The starting design is a 93-residue helical minibinder that sits against its target, a formylmethanofuran dehydrogenase subunit E domain-containing protein from Methanotrichaceae, mainly through its first and third helices.

Target: MRPSTADGAAGAGGSILEETIERAVEFHGHLGPFLVLGVRMGLFARRELDSAPGEMEAAVKTGAVPSLSCLLDGIQVSAGCTLGRGNISVEPPGIAEAEFSASGRRVTIRARAEVVGEIKSWRERYASLEEAARKISKRSDEELFSWERGPG

Starting design: PPPAPSALLDEFDRLYFEYIRTRDPRLIDRMLAVSEAAGREGRIPVFVGTLNILFYLIKEGKLSRDRLQAMLRRVPPEMRAIAEREWREEFER

Predicted complex (target, then binder):
């Protein structure tokens, strides 16, 4: 297993992460913590499945209800799983979870409950949603996510 | 540095994934207990995050509102008010 810092995205490879977040913000319209979480989730899935953008399929369980559904836009940008490419589906009932698959391999990734709760209750800790997003972007994959690989 | 996850939070995530794999309803009992502990300890991000999953289980017909309300009677009133706000946002739009 590669160390997460050796793969760079979570706190060590800031230029790739920063560039992807910038593209996500341009696509989405503003910086928010669920958007960043989606960017991180897609980048994590690419590493776990050893896949290039657009080579995966994603089933995203956020539903279409903001603000949680902003995670979907982050995934589209970072994973290259988009409605136009036909390799993403959006499913109710509204949890921060997605399943990614490529070439018979799969991983289910879920934001840890504390992270979701922190974002939903951001006023308890942060001055703004933008500040929350910046703090979230600096956490390790292990601090943000729990994941489980499917049968291989 | 960010605060380390509590043992209860780690347990909640494991219980959820195990529930998804097994569909054992006794795991829902344990998830409720973790949420109650977070609420009683005043741990707002953990509590809200666990409520998100419990609401999902209610939408799936796997957890009744009555059982959630019973748990909420055992947390402080301010945490109960937070849960009521989250409920309205999730179910009353």
């Amino acid at each position: 297993m590669r160390p997460s810092t050796a793969d760079g995205a979570a706190g060590a490879g800031g230029s790739i992460l920063e560039e992807t977040i910038e593209r996500a913000v341009e696509f989405h319209g503003h910086l928010g913590p669920f958007l960043v979480l989606g960017v991180r989730m897609g980048l994590f899935a690419r590493r776990e499945l050893d896949s290039a953008p657009g080579e995966m399929e994603a089933a995203v369980k956020t539903g279409a209800v903001p603000s949680l559904s902003c995670l979907l836009d982050g995934i589209q940008v970072s994973a290259g799983c988009t409605l136009g490419r036909g390799n993403i589906s959006v499913e109710p009932p509204g949890i921060a979870e997605a399943e990614f698959s490529a070439s018979g391999r799969r991983v289910t990734i879920r934001a840890r409950a504390e992270v979701v709760g922190e974002i939903k209750s951001w006023r308890e800790r942060y001055a703004s949603l933008e500040e929350a997003a910046r703090k979230i972007s600096k956490r390790s994959d292990e601090e943000l996510f729990s994941w489980e690989r499917g049968p291989g | 540095p960010p605060p380390a996850p509590s043992a209860l939070l780690d347990e909640f995530d494991r219980l959820y994934f195990e529930y998804i794999r097994t569909r054992d309803p006794r795991l829902i009992d344990r998830m409720l207990a973790v949420s109650e502990a977070a609420g009683r300890e005043g741990r707002i991000p953990v509590f809200v995050g666990t409520l998100n999953i419990l609401f999902y289980l209610i939408k799936e017909g796997k957890l009744s509102r009555d059982r959630l309300q019973a748990m909420l009677r055992r947390v402080p009133p301010e945490m109960r008010a937070i849960a009521e706000r989250e409920w309205r946002e999730e179910f009353e739009r």

The binder's helix 1 lies across target strands and a loop, meeting Arg110, Arg112, Ser146 and Glu148. Its helix 3 runs along a target helix and reaches the loop holding Pro93 and Ile95. All structures and changes in binding here come from computation, and none has been measured. Mutations are always in the binder, and each design is compared with its parent, the best design so far.

## Positions 13 and 52

What does p.Asp13Asn + p.Asn52Leu do? Asp13 forms salt bridges with target Arg110 and Arg112 and a hydrogen bond with Ser146, while Asn52 bonds to the target's Gly94 backbone. Predicted binding is much weaker, and the binder cannot be placed reliably. Asparagine lacks the charge and leucine the hydrogen bonding, so either could be responsible.

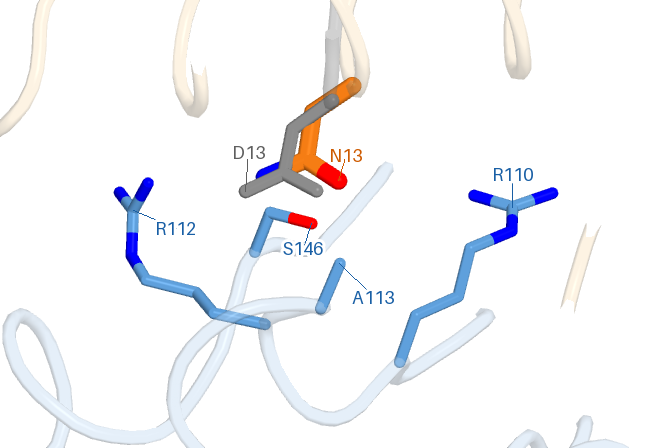
The site of p.Asp13Asn, with the old side chain gray, the new one orange, and target Arg110, Arg112, Ala113 and Ser146 blue. Dashes in these pictures mark polar contacts in a single prediction; the description keeps to bonds found in a majority of the models.

## Positions 60 and 86

How does p.Glu60Phe + p.Glu86Leu fare? Glu60 grazes target Pro93, and Glu86, on helix 5, pairs with target Lys120. The design scores below the parent, with an uncertain placement. Leucine cannot form the salt bridge, a plausible cost.

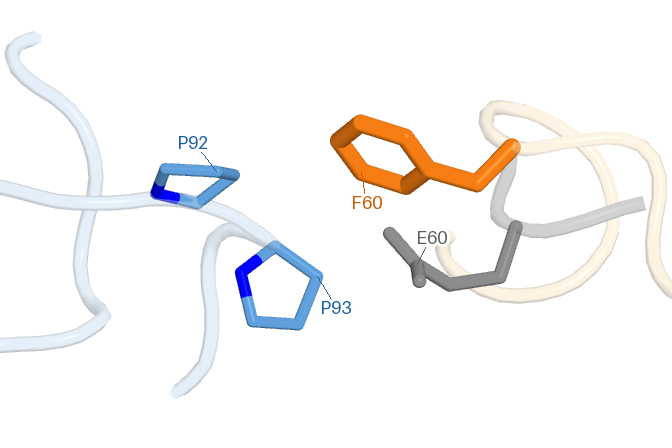
p.Glu60Phe beside target Pro92 and Pro93.

## Positions 12 and 13

What comes of p.Phe12Leu + p.Asp13Glu? Phe12 only brushes target Ala113, while Asp13 holds target Arg110 and Arg112. Predicted affinity is far lower. No dependable binding mode emerges, and since both mutations are conservative, the cause is unclear.

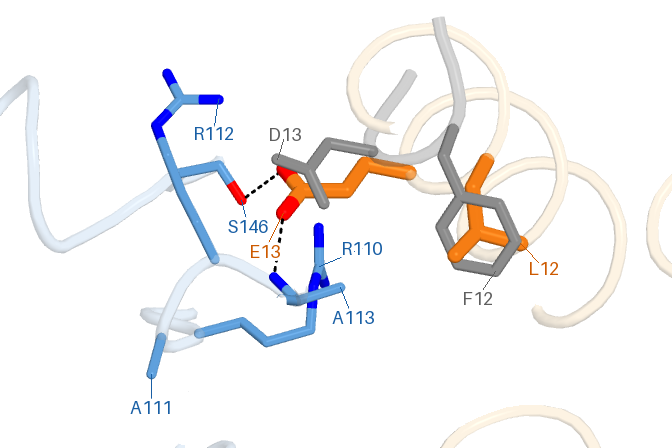
p.Phe12Leu + p.Asp13Glu near target Arg110, Arg112, Ala113 and Ser146.

## Positions 5, 13 and 20

And p.Pro5Tyr + p.Asp13Glu + p.Ile20Glu? Pro5, in a loop, skims target Glu114, Asp13 pairs with the target arginines, and Ile20 has no lasting contact. The modelled interaction gets much weaker, leaving the arrangement in doubt. Glu13 keeps its negative charge, and its effect cannot be separated from those of its companions.

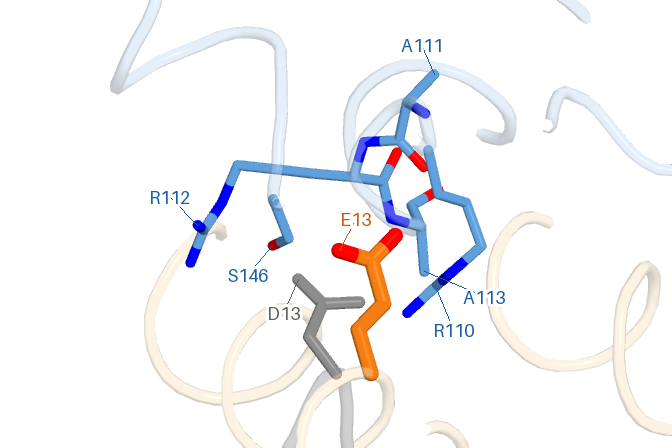
p.Asp13Glu laid onto the parent's pose, near target Arg110, Arg112 and Ser146.

## Positions 17 and 44

What follows from p.Phe17Ala + p.Ile44Gln? Phe17 rests against target Arg110, Ser146 and Glu148, and Ile44 against target Glu124. This is expected to be a much weaker binder, and it finds no clear position. Alanine is probably too short to reach the target's strands, though the polar Gln44 may also contribute.

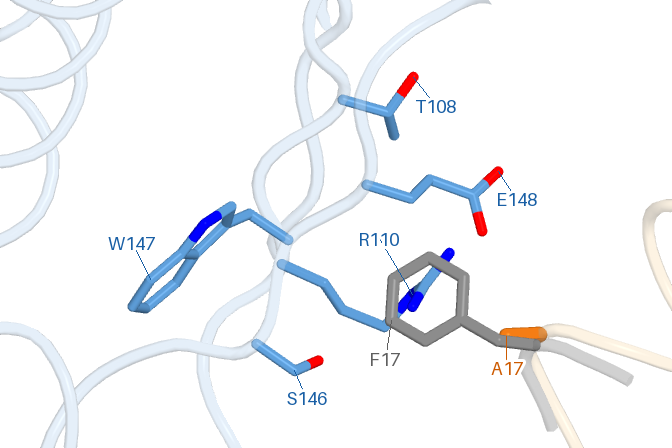
p.Phe17Ala facing target Arg110, Ser146 and Glu148.

## Positions 59 and 60

What happens with p.Lys59Arg + p.Glu60Tyr? Lys59 leans on target Pro93 and hydrogen-bonds to its backbone, while Glu60 hardly reaches it. Predicted binding is weaker. Tyr60 settles against the proline, but Arg59 keeps no stable contact. Elsewhere, binder Asp13 loses target Arg110 and binder Phe17 loses target Glu148, so the new ring contact apparently fails to cover the losses.

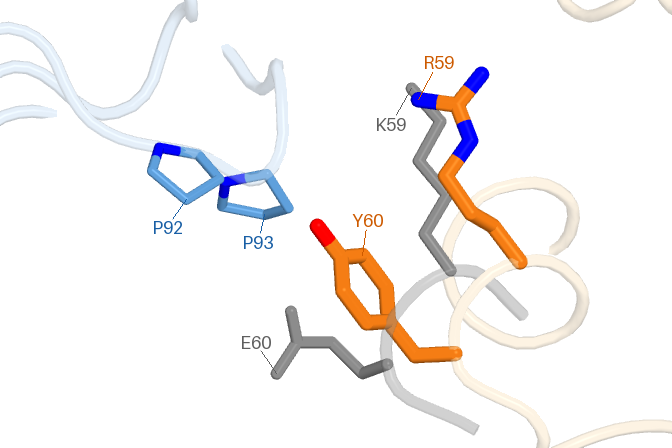
p.Lys59Arg + p.Glu60Tyr beside target Pro92 and Pro93.

## Positions 13 and 56

How does p.Asp13Tyr + p.Tyr56Phe compare? Asp13 bridges to the target arginines, and Tyr56 lies against target Pro93 and Ile95. It scores far below the parent and has no trustworthy placement. Position 56 keeps its ring, so exchanging an acid for a bulky neutral side chain at 13 is the likelier cause.

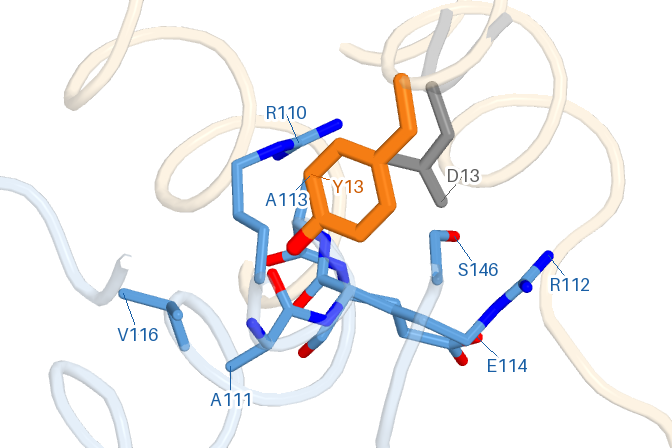
p.Asp13Tyr laid onto the parent's pose, near target Arg110, Arg112 and Ser146.

## Positions 9, 56 and 59

What is the effect of p.Leu9Trp + p.Tyr56Arg + p.Lys59Leu? Leu9 touches target Ala113 and Glu114, Tyr56 covers target Pro93 and Ile95, and Lys59 bonds to that proline's backbone. Predicted affinity is lower, and the binder shifts. Trp9 keeps Glu114, Arg56 bonds to the target's Gly94 backbone, and Leu59 loses its hold.

Binder Glu90 gains a salt bridge with target Lys120, and binder Tyr16 trades target Glu97 for Ile95. However, binder Asp13 lets go of the target arginines, which probably outweighs these gains.

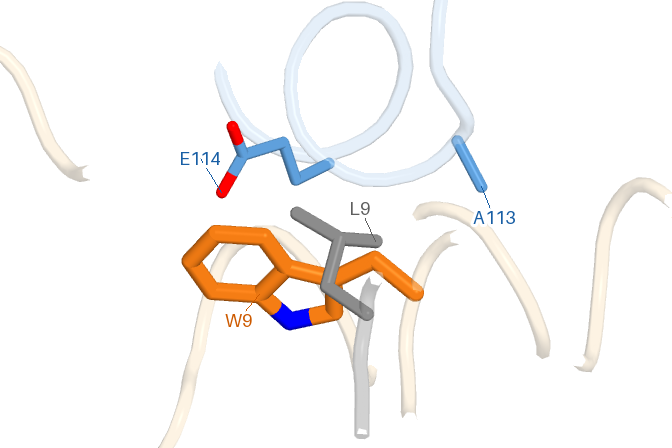
p.Leu9Trp against target Ala113 and Glu114.

## Positions 16 and 44

Where does p.Tyr16Leu + p.Ile44Tyr lead? Tyr16 hydrogen-bonds to target Glu97 and lies against Arg110, while Ile44 meets target Glu124. The modelled interaction gets far weaker, with no settled pose. Leucine has neither the hydroxyl nor a flat ring to lay against arginine, though extra bulk at 44 could also matter.

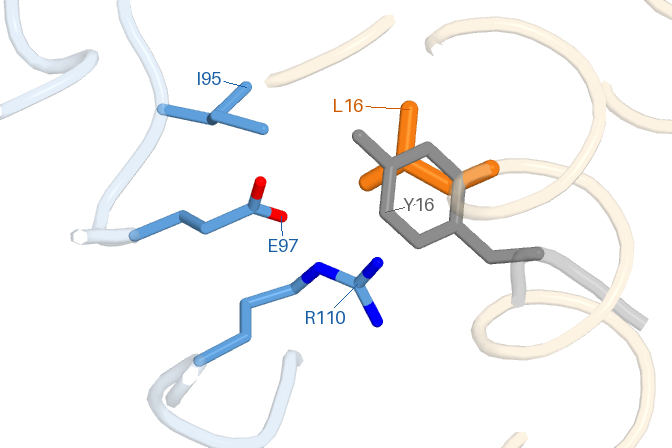
p.Tyr16Leu near target Ile95, Glu97 and Arg110.

## Positions 9, 16 and 49

What about p.Leu9Lys + p.Tyr16Asp + p.Gly49Trp? Leu9 contacts target Ala113 and Glu114, Tyr16 contacts target Glu97 and Arg110, and Gly49 just reaches target Ala113 and Gly117. Predicted binding is much weaker, and the pose is unresolved. Tryptophan may not fit where glycine sat, and Asp16 could repel Glu97.

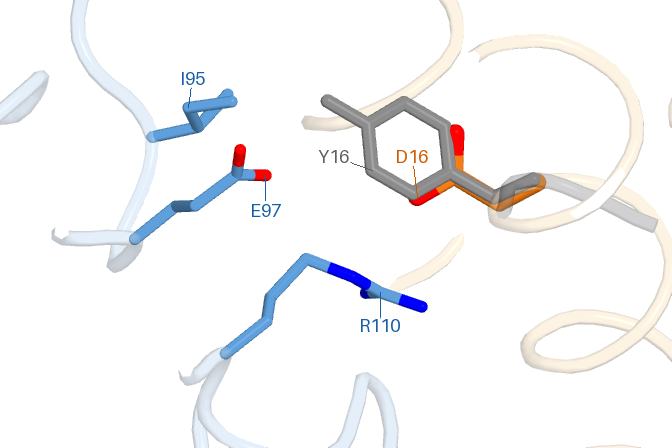
p.Tyr16Asp laid onto the parent's pose, near target Ile95, Glu97 and Arg110.

## Positions 13 and 48

What does p.Asp13Asn + p.Val48Phe bring? Asp13 pairs with the target arginines, and Val48 nestles against target Gly117 and Lys120. The design scores far below the parent, again without a reliable placement. Asn13 removes the charge, while Phe48 may crowd the target helix.

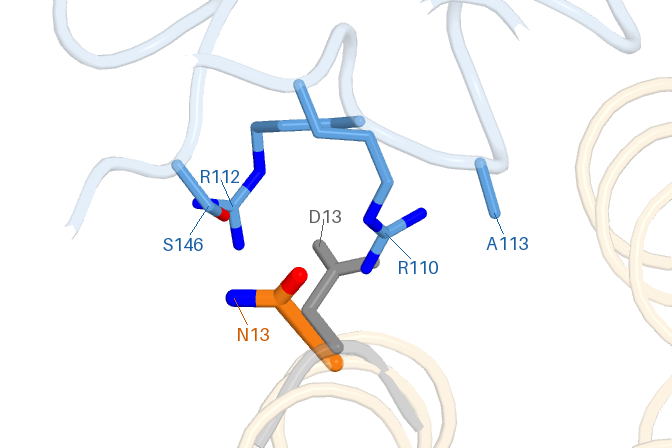
p.Asp13Asn laid onto the parent's pose, near target Arg110, Arg112 and Ser146.

## Positions 5, 44 and 53

How does p.Pro5Glu + p.Ile44His + p.Ile53Asp turn out? Pro5 grazes target Glu114, while Ile44 and Ile53 rest on target Glu124 and Ile95, respectively. A weaker binder is expected. Asp53 gains a salt bridge with target Arg110, but His44 scarcely meets Glu124, and Glu5 sits near the like-charged Glu114. Repulsion and lost nonpolar contact seem to outweigh the new pairing.

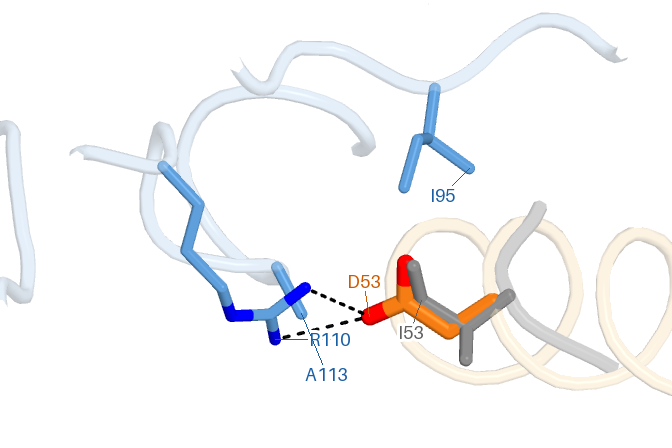
p.Ile53Asp near target Ile95, Arg110 and Ala113.

## Positions 3, 13 and 52

What results from p.Pro3Ala + p.Asp13Thr + p.Asn52Thr? Pro3 has no regular partner, Asp13 holds the target arginines, and Asn52 bonds to the target's Gly94 backbone. Predicted affinity is much lower, and the binder's position is uncertain. Losing the charge at 13 is again a likely reason, though not an isolated one.

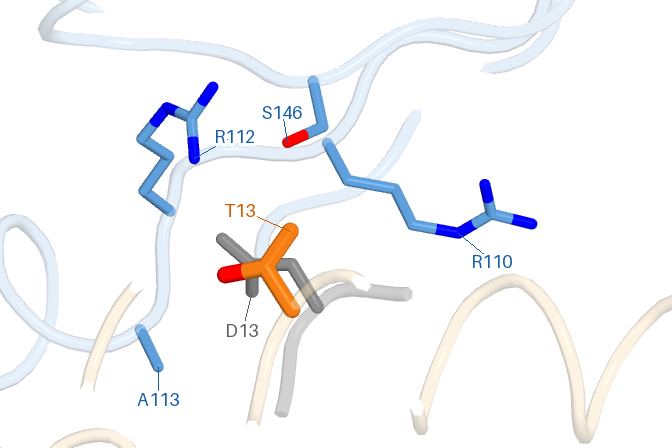
p.Asp13Thr near target Arg110, Arg112 and Ser146.

## Positions 48 and 86

What does p.Val48Thr + p.Glu86Leu change? Both old residues meet target Lys120, Glu86 through a salt bridge, and Val48 also touches target Gly117. The modelled interaction gets weaker, with no convincing pose. Putting a hydroxyl in a nonpolar contact while removing the lysine's partner probably suits this patch poorly.

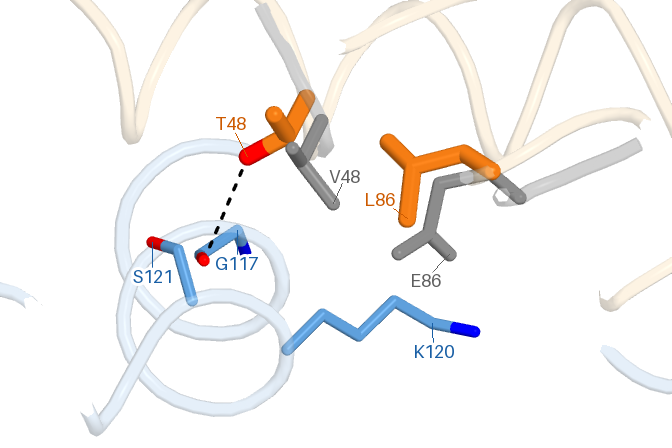
p.Val48Thr + p.Glu86Leu near target Gly117, Lys120 and Ser121.

## Positions 13, 17 and 60

How does p.Asp13Glu + p.Phe17Arg + p.Glu60Arg fare? Asp13 engages target Arg110, Arg112 and Ser146, Phe17 lies over target Arg110, Ser146 and Glu148, and Glu60 brushes target Pro93. Predicted binding is stronger, and this design becomes the parent.

Glu13 keeps the Arg110 salt bridge and bonds to the target's Ala113 backbone. Arg17 lies along Glu148 and pairs with its charge, while Arg60 rests on Pro93. Binder Arg93 also bonds to the target's Pro66 backbone, though binder Tyr16 loses its bond to target Glu97. Matching charges across the strands probably helps, but no mutation can take sole credit.

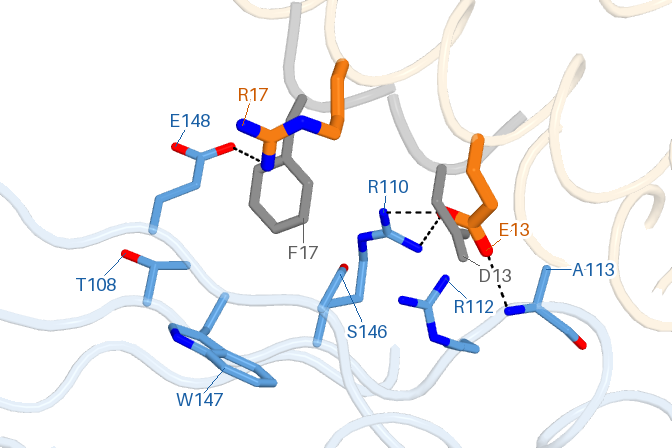
p.Asp13Glu + p.Phe17Arg facing target Arg110, Arg112, Ser146 and Glu148.

## Positions 2 and 9

What comes of adding p.Pro2Glu + p.Leu9Ala? Pro2 skims target Arg125, and Leu9 sits against target Ala113 and Glu114. Predicted affinity is much higher, so both mutations carry forward. Glu2 lightly touches target Arg139, and Ala9 keeps Glu114. Binder Glu13 trades its bond to Ala113 for close contact and a hydrogen bond with target Ser146. A smaller residue at 9 may let helix 1 seat better, although these modest changes do not fully explain the gain.

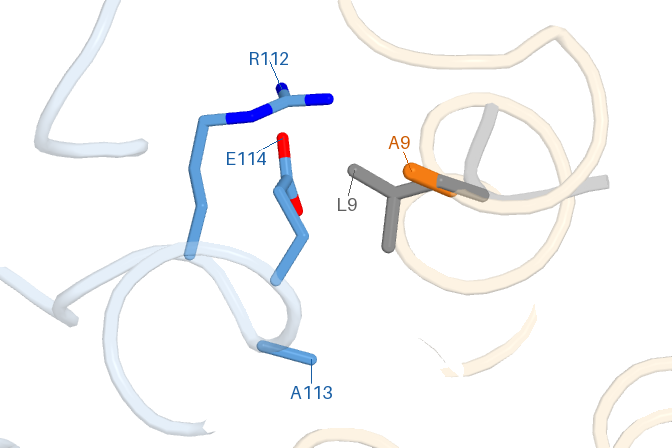
p.Leu9Ala beside target Arg112, Ala113 and Glu114.

## Positions 13 and 17

What does p.Glu13Ser + p.Arg17Tyr do to this parent? Glu13 holds target Arg110 and Ser146. Arg17 pairs with target Glu148 and bonds to the Trp147 backbone, despite lying near the like-charged Arg110. The design scores far below the parent.

Ser13 only grazes Ser146, and Tyr17 lies against Arg110 and hydrogen-bonds to it. Binder Glu86 loses target Lys120, while binder Arg85 pairs with target Glu124 and helix 3 gains some contact. These gains apparently cannot replace the salt bridges across the strands.

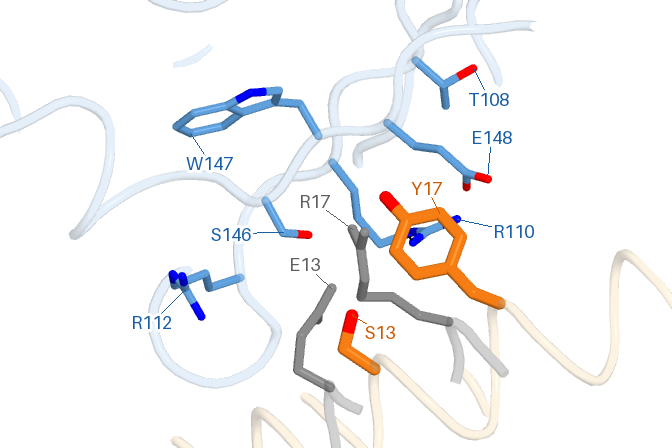
p.Glu13Ser + p.Arg17Tyr facing target Arg110, Ser146, Trp147 and Glu148.

## Positions 9, 53 and 89

And p.Ala9Glu + p.Ile53Gln + p.Glu89Gln? Ala9 touches target Glu114, Ile53 rests on target Ile95, and Glu89 just reaches target Lys120. This is expected to be a far weaker binder, with no dependable placement. Glu9 may repel Glu114, and Gln53 would bring a polar group to a hydrophobic contact.

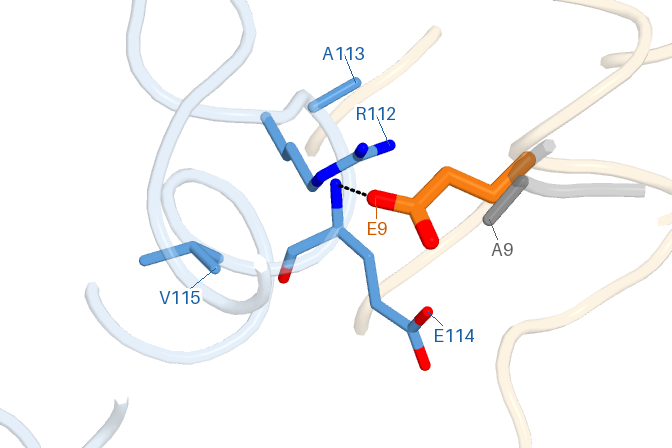
p.Ala9Glu beside target Arg112, Ala113 and Glu114.

## What the predictions favor

The best design carries p.Pro2Glu + p.Leu9Ala + p.Asp13Glu + p.Phe17Arg + p.Glu60Arg. Its interface is modelled with confidence, and predicted binding is much stronger than at the start.

Final design: PEPAPSALADEFERLYREYIRTRDPRLIDRMLAVSEAAGREGRIPVFVGTLNILFYLIKRGKLSRDRLQAMLRRVPPEMRAIAEREWREEFER

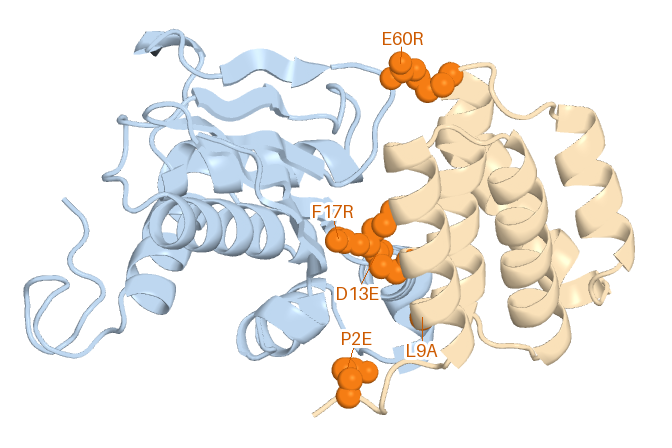
The final complex, with the target pale blue, the binder pale orange, and side chains that differ from the start as orange spheres.

Every design changes several residues, so preferences at single positions are inferences. On the binder's helix 1, the predictions favor matched charges: acids at 10 and 13 for target Arg112 and Arg110, and arginine at 17 for target Glu148. They also favor a small residue at 9 and tyrosine at 16, against Arg110.

On helix 3, they favor keeping nonpolar Ile44 and Val48 along the target helix, Ile53 and Tyr56 over target Ile95 and Pro93, and the long chains of Lys59 and Arg60 against that proline. Binder Glu86 supplies a partner for target Lys120.

They argue against a neutral residue at 13, an acid at 5 or 9 beside target Glu114, bulk at 48 or 49, and polar replacements at 44, 48 or 53.